# Mutating a nanobody against a CopG family protein

The target was a ribbon-helix-helix protein of the CopG family, from the Rhizobium/Agrobacterium group.

Target sequence: MTIELDITPDLAARIDALAARAGVSRSRIIQDALEQGHSIAWQEHFIGKVKAAIEAADRGDFASEAEIDRVLNKYRPG

Starting nanobody, numbered sequentially along its chain: QVQLVESGGGLVQVGGSLRLSCVVSGSSAFALYMGWYRQAPGKRREMVADIFFTGSTDYAGSVKGRFTISRDNAKKTSYLQMNNVKPEDTGVYYCRLGRRSDYWGQGTQVTVSS

Predicted structure:
Amino acid sequence: MTIELDITPDLAARIDALAARAGVSRSRIIQDALEQGHSIAWQEHFIGKVKAAIEAADRGDFASEAEIDRVLNKYRPG
Amino acid sequence: QVQLVESGGGLVQVGGSLRLSCVVSGSSAFALYMGWYRQAPGKRREMVADIFFTGSTDYAGSVKGRFTISRDNAKKTSYLQMNNVKPEDTGVYYCRLGRRSDYWGQGTQVTVSS
Repeated sequence: MTIELDITPDLAARIDALAARAGVSRSRIIQDALEQGHSIAWQEHFIGKVKAAIEAADRGDFASEAEIDRVLNKYRPG
Repeated sequence: QVQLVESGGGLVQVGGSLRLSCVVSGSSAFALYMGWYRQAPGKRREMVADIFFTGSTDYAGSVKGRFTISRDNAKKTSYLQMNNVKPEDTGVYYCRLGRRSDYWGQGTQVTVSS
């Protein structure tokens, strides 16, 4: 099912940027925001943390994947 | 050198269960996206289930309630639990890992027989 939304060009650009950074469709970004309550602003912040964790993991800068998960979980919305 | 190795495919009877695994090697399993896709002969590759960078999961409508995606970060493994399988679930199943670029496994064949 498809719905149409009128949104500001700025918000549309932010959603497009998130989709590109995450490698998913615009719909996946919006679905997460609506169904899980992860606002666009929160997603923008959190994706940066995940990307930093990926880079740290690639450098070997942490002892386990579980440590990174623990750190990232403190940024989840309550 | 990120590599994805799928396993667990094979022959399964209608109504049966199968668990697919995708192990990440050569780097961490930490990713922006982890998903399972499938492709039947003559059809487009379709998403089956995914885990988004936010932690949320999503499923294709045709598999909701029957399949479950999960992951075990300590083992660097993603799982697709397939329950109550149907003939239309037959196909090659691929795992996808989204980091700076997309990585795909080689695929594992699932064949549902009556």

Every structure and effect described here came from computational prediction rather than measurement.

## Trial 1: Asp50 to Val, Phe53 to Met

For predicted binding, Asp50 to Val with Phe53 to Met was highly detrimental relative to the template, the best design so far (here, the starting nanobody). In CDR2, Asp50 had formed a salt bridge with target Arg28, while Phe53 nestled among target Ala22, Gln43, Phe46 and Ile47. The variant could not be placed reliably. Valine cannot pair with a charge and methionine lacks a flat ring, so either may have hurt.

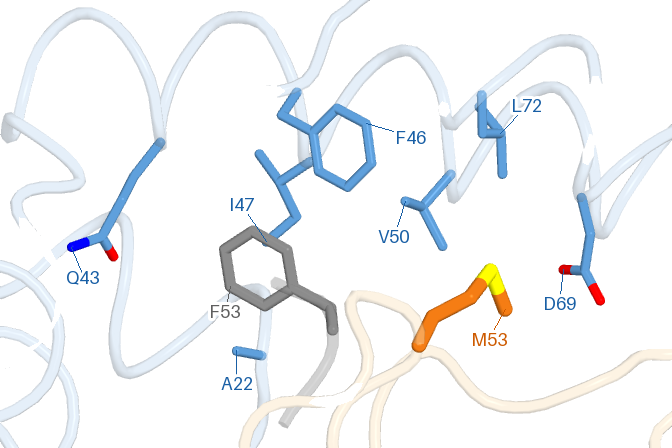
Phe53 to Met, overlaid on the template's pose near target Ala22, Phe46 and Ile47, with the old side chain gray, the new one orange and target residues blue. Here and below, any dashes link polar atoms that lie close in one sampled model; some don't hold up in repeat predictions, and the text doesn't count them.

## Trial 2: Arg96 to Tyr, Arg99 to Tyr

The predicted affinity conferred by Arg96 to Tyr and Arg99 to Tyr trailed the template's. In CDR3, Arg96 had hydrogen-bonded to the backbone of target Gly23, and Arg99 had paired with target Asp58. No dependable binding mode emerged, leaving it unclear which replacement mattered.

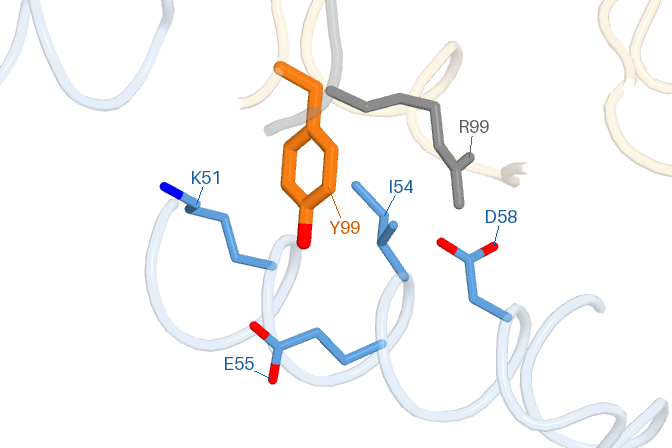
Arg99 to Tyr, with target Lys51, Ile54, Glu55 and Asp58.

## Trial 3: Ser28 to Thr, Ala31 to Arg

With Ser28 to Thr and Ala31 to Arg in CDR1, modelled affinity decreased. Ser28 had hydrogen-bonded to target Glu65, and Ala31 had only grazed target Val50 and Ile54. The variant's position was uncertain. Threonine keeps a hydroxyl, but its extra methyl might have disturbed the loop.

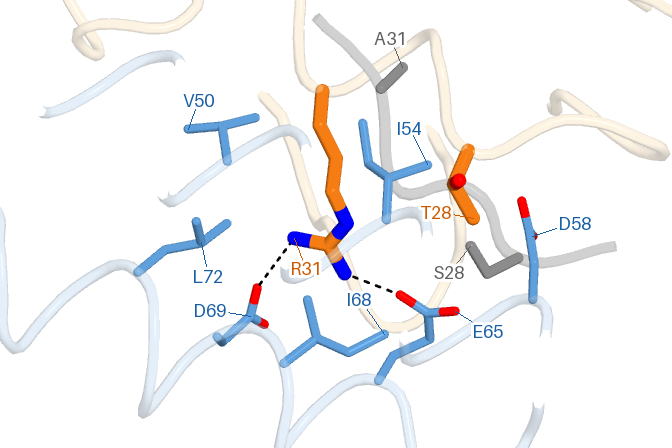
Ser28 to Thr and Ala31 to Arg, with target Ile54, Glu65 and Asp69.

## Trial 4: Phe30 to Pro, Arg99 to Glu

When Phe30 to Pro and Arg99 to Glu were introduced, predicted binding stayed about the same. Phe30 had rested against target Ile54, Ile68, Asp69 and Leu72, whereas proline made no consistent contact. Glu99 gave up the salt bridge to target Asp58, instead touching target Val24 and hydrogen-bonding to target Gly23 and Ser25.

The nanobody shifted: its Lys76 now paired with target Asp58, its Asp72 approached the like-charged target Glu65, and CDR2 lost hydrogen bonds to target Arg28 and Gln31. Gains and losses apparently cancelled, and the template was kept.

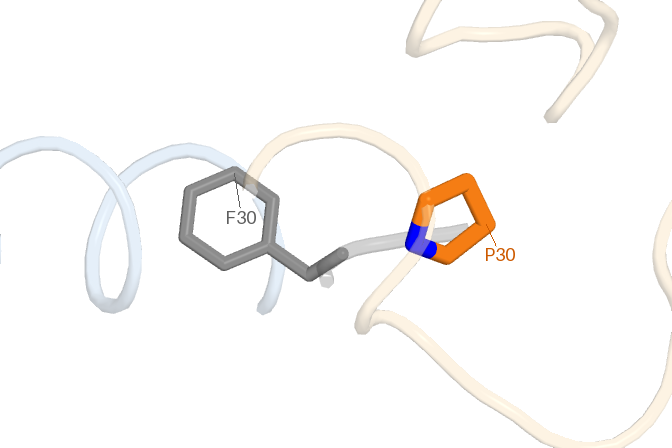
Phe30 to Pro, with the old binder overlaid on the new pose and no target residue near enough to draw.

## Trial 5: Thr54 to Arg, Asp58 to Leu

Applied to CDR2, Thr54 to Arg and Asp58 to Leu yielded a much looser predicted binder. Thr54 had hydrogen-bonded to target Asp32 beside target His38 and Trp42, and the binder's Asp58 to target Gln31. No trustworthy pose was found. Arginine may be too long for that niche, and leucine's side chain cannot hydrogen-bond.

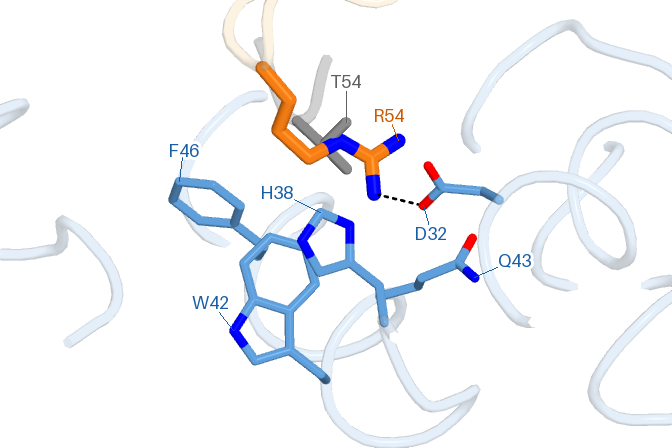
Thr54 to Arg, with target Asp32, His38 and Trp42.

## Trial 6: Leu32 to Pro, Thr54 to Ser

As far as modelled binding went, Leu32 to Pro with Thr54 to Ser was very damaging. CDR1's Leu32 had lain along a target helix, against Ile47, Val50, Lys51 and Ile54. The new complex was poorly defined. Proline could distort the loop, while serine keeps Thr54's hydroxyl but loses a methyl that may help fill its niche.

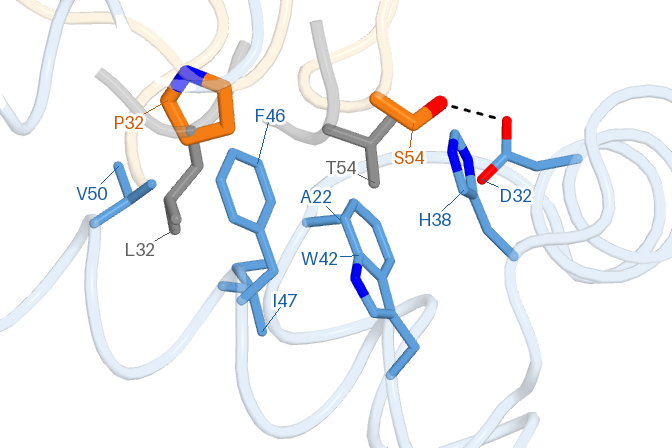
Leu32 to Pro and Thr54 to Ser, with target Asp32, Trp42, Ile47 and Val50.

## Trial 7: Ala29 to Asn, Gly98 to Ala, Arg99 to Trp

The computed affinity from Ala29 to Asn, Gly98 to Ala and Arg99 to Trp fell short of the template's. Ala29 had just brushed target Glu65, Gly98 had no lasting contact, and Arg99 had paired with target Asp58. With no reliable placement for the variant, the contacts did not explain the drop.

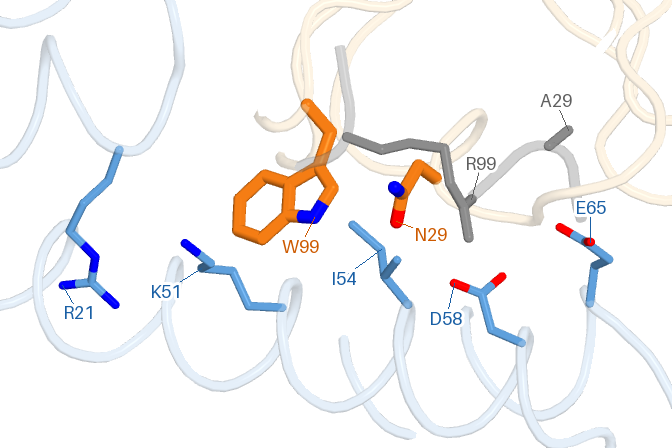
Ala29 to Asn and Arg99 to Trp, overlaid on the template's pose near target Ile54, Asp58 and Glu65.

## Trial 8: Ser27 to Tyr, Ser56 to Gly

The predicted affinity of the Ser27 to Tyr, Ser56 to Gly variant fell sharply. CDR1's Ser27 had hardly reached target Asp58, but CDR2's Ser56 had hydrogen-bonded to target Arg28 and Asp32 and touched target Gln36. The variant found no convincing pose. Losing that well-connected hydroxyl is a plausible cause, though the bulky tyrosine could also have contributed.

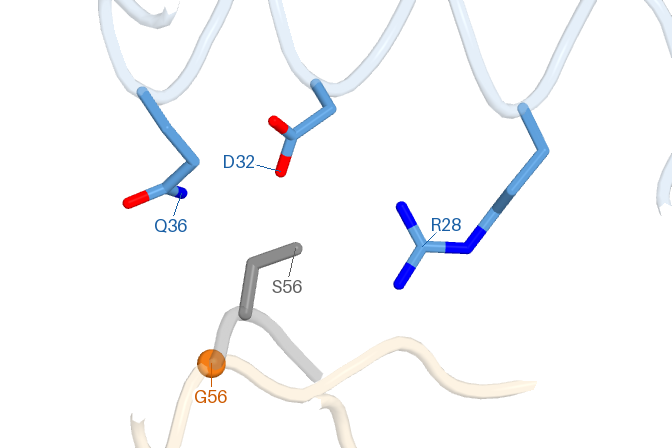
Ser56 to Gly, overlaid on the template's pose near target Arg28, Asp32 and Gln36.

## Trial 9: Ala31 to Arg, Gly98 to Ala

Once Ala31 to Arg and Gly98 to Ala were introduced, predicted binding improved greatly. Where alanine had made only glancing contact, Arg31 formed salt bridges with target Glu65 and Asp69, hydrogen-bonded to that glutamate's backbone and leaned on target Ile68. Ala98 lightly touched target Gly23. Framework Lys76 also paired with target Glu65, while binder Phe30 left target Ile68, Asp69 and Leu72.

A long, positive side chain suits this acidic helix, but neither mutation was tested alone, and each had appeared in an unfavorable combination. This variant became the template.

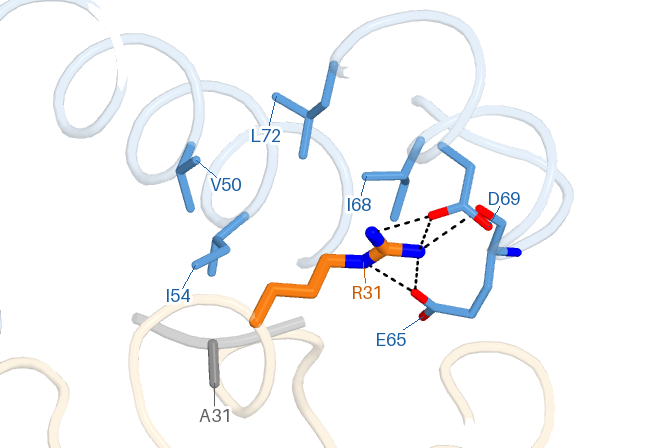
Ala31 to Arg, with target Glu65, Ile68 and Asp69.

## Trial 10: Leu32 to Phe, Asp50 to Tyr, Arg96 to Lys

Leu32 to Phe, Asp50 to Tyr and Arg96 to Lys produced a far weaker binder in the model. In the new template, Leu32 touched target Ala22 and Ile47, Asp50 paired with target Arg28, and Arg96 skimmed target Gly23. The variant's placement was unreliable. As in trial 1, removing Asp50's charge may have been costly, and the larger ring at binder position 32 may have fitted poorly.

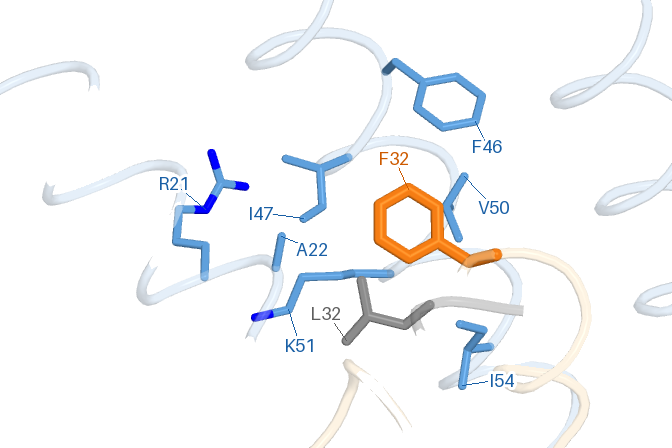
Leu32 to Phe, with target Ala22, Ile47 and Val50.

## Trial 11: Ile51 to Phe, Phe52 to Leu, Asp58 to Asn

For predicted binding, Ile51 to Phe, Phe52 to Leu and Asp58 to Asn were beneficial together. Phe51 grazed target Arg28, where isoleucine had made no regular contact. Leu52 kept phenylalanine's contacts with target Val24, Arg28 and Asp32, suggesting a ring was unnecessary. Asn58 stayed against target Arg28 and restored a hydrogen bond to target Gln31, as suits an amide.

Elsewhere, binder Arg31 reached target Ile54 and binder Ser56 regained target Gln36, while binder Phe53 lost target Phe46. All three mutations were carried forward.

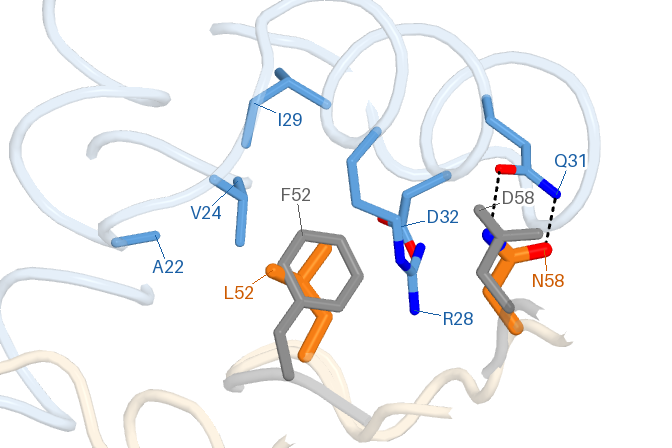
Phe52 to Leu and Asp58 to Asn, with target Val24, Arg28, Gln31 and Asp32.

## Trial 12: Phe30 to Asp, Ser56 to Asp

The affinity predicted for Phe30 to Asp with Ser56 to Asp lagged far behind the template's. Phe30 had been just within reach of target Glu65, and Ser56 hydrogen-bonded to target Arg28 and Asp32. No clear binding mode remained. Both mutations put a negative charge near an acidic target residue, so repulsion is a reasonable guess.

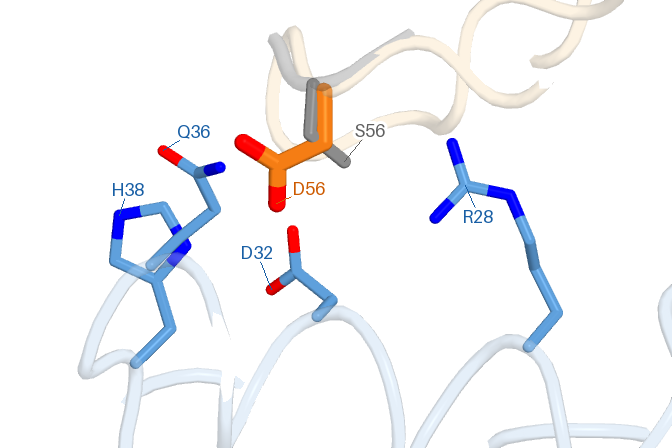
Ser56 to Asp, overlaid on the template's pose near target Arg28, Asp32 and Gln36.

## Trial 13: Leu32 to Thr, Leu52 to Tyr, Thr54 to Phe

With Leu32 to Thr, Leu52 to Tyr and Thr54 to Phe, computed affinity dropped steeply. Both leucines had supplied nonpolar contact. Thr54 had sat against target His38, Trp42 and Gln43, hydrogen-bonding to target Asp32 and, through backbone, target Arg76. The variant could not be positioned with confidence. Arginine, serine and phenylalanine had now each replaced Thr54 in much poorer designs, hinting at a close fit, though never as single mutations.

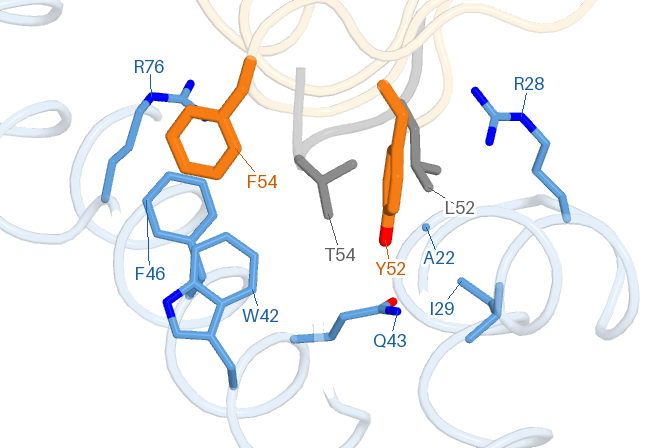
Leu52 to Tyr and Thr54 to Phe, overlaid on the template's pose near target Arg28, Trp42 and Gln43.

## Trial 14: Arg31 to Lys, Phe51 to Asp, Arg99 to Lys

When Arg31 to Lys, Phe51 to Asp and Arg99 to Lys were introduced, modelled binding weakened greatly. Lys31 kept the salt bridges to target Glu65 and Asp69, but lost the backbone hydrogen bond and the contact with target Ile68. Asp51 made no stable contact, and Lys99 dropped the pairing with target Asp58. Binder Ser27 and Ser28 also lost their hydrogen bonds to target Asp58 and Glu65. Charge alone may not replace arginine, although Asp51 could also have unsettled the nanobody's fold.

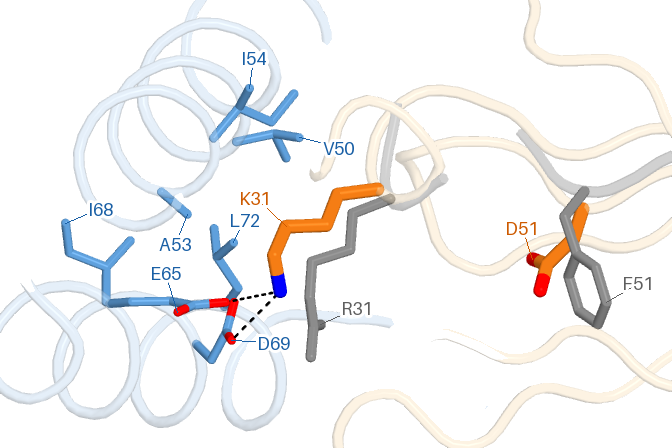
Arg31 to Lys and Phe51 to Asp, with target Ile54, Glu65, Ile68 and Asp69.

## Trial 15: Ala29 to Asn, Arg99 to Trp

Applied to the template, Ala29 to Asn and Arg99 to Trp yielded a tighter predicted binder. Asn29 settled against target Ile54, which alanine had only brushed. Trp99 traded the salt bridge with target Asp58 for contact with target Lys51, Ile54 and Glu55, whose carbon chains can support a broad ring.

Both mutations were kept. Together with Ala98, they had fared worse in trial 7, so their value seemed to depend on Arg31, the CDR2 mutations or both.

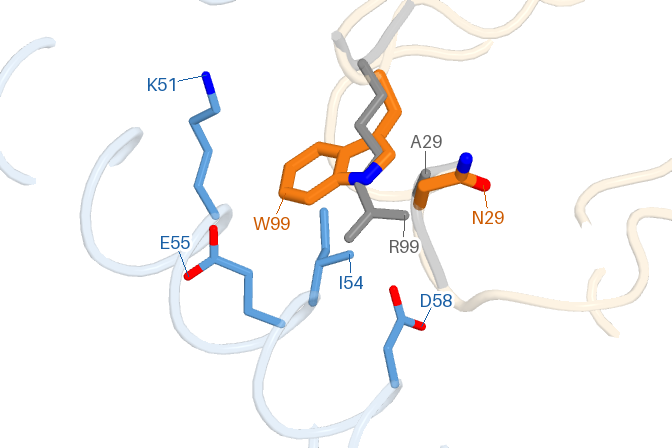
Ala29 to Asn and Arg99 to Trp, with target Lys51, Ile54 and Glu55.

## Trial 16: Ser27 to Tyr, Phe30 to Lys

In terms of predicted binding, Ser27 to Tyr with Phe30 to Lys was strongly detrimental. Ser27 had been hydrogen-bonding to target Asp58, and Phe30 resting on target Glu65. The resulting pose was uncertain. Lysine might be expected to suit that acidic neighbor, so suspicion fell on the bulky tyrosine, shared with trial 8.

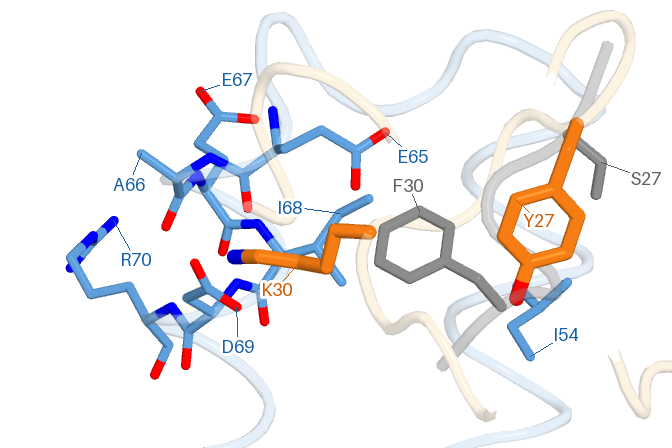
Ser27 to Tyr and Phe30 to Lys, overlaid on the template's pose near target Ile54, Glu65 and Asp69.

## Trial 17: Phe53 to Thr, Trp99 to His

The modelled affinity conferred by Phe53 to Thr and Trp99 to His was far below the template's. Phe53 had filled the space among target Ala22, Gln43, Ile47 and Val50, while Trp99 covered target Lys51, Ile54 and Glu55. No credible pose emerged. Both replacements are smaller and more polar, and probably covered less nonpolar surface.

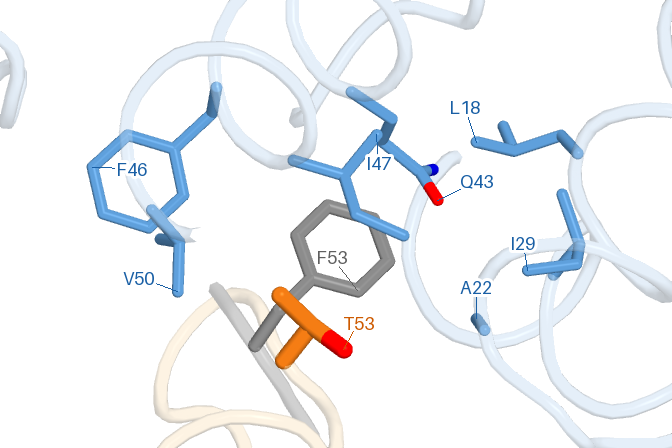
Phe53 to Thr, with target Ala22, Gln43, Ile47 and Val50.

## The final design

The best design came from trial 15, with a confidently modelled interface and far better predicted binding than the start. It carried Ala29 to Asn, Ala31 to Arg, Ile51 to Phe, Phe52 to Leu, Asp58 to Asn, Gly98 to Ala and Arg99 to Trp.

Final sequence: QVQLVESGGGLVQVGGSLRLSCVVSGSSNFRLYMGWYRQAPGKRREMVADFLFTGSTNYAGSVKGRFTISRDNAKKTSYLQMNNVKPEDTGVYYCRLAWRSDYWGQGTQVTVSS

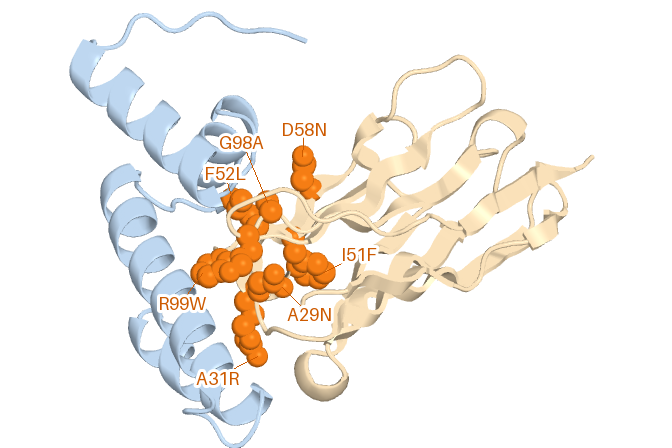
The final complex, with the target pale blue, the binder pale orange and the mutated side chains as orange spheres.

## What this target wants from a binder

Because mutations always came in groups, these preferences are inferences. In CDR1, the predictions favored arginine at position 31, facing target Glu65 and Asp69, with serines at 27 and 28 to hydrogen-bond to target Asp58 and Glu65.

Along the target helix from Gln43 to Glu55, they favored nonpolar cover from binder Leu32, Phe53 and, once the earlier mutations were in place, Trp99 alongside Asn29.

Around target Arg28, Gln31 and Asp32, they favored an acid at binder position 50, a nonpolar residue at 52, threonine at 54, serine at 56 and asparagine at 58.

The predictions argued against removing binder Asp50's charge, resizing Thr54, or replacing Leu32 or Phe53. Tyrosine at binder position 27 and new acids beside the target's own also appeared only in designs that brought no predicted gain.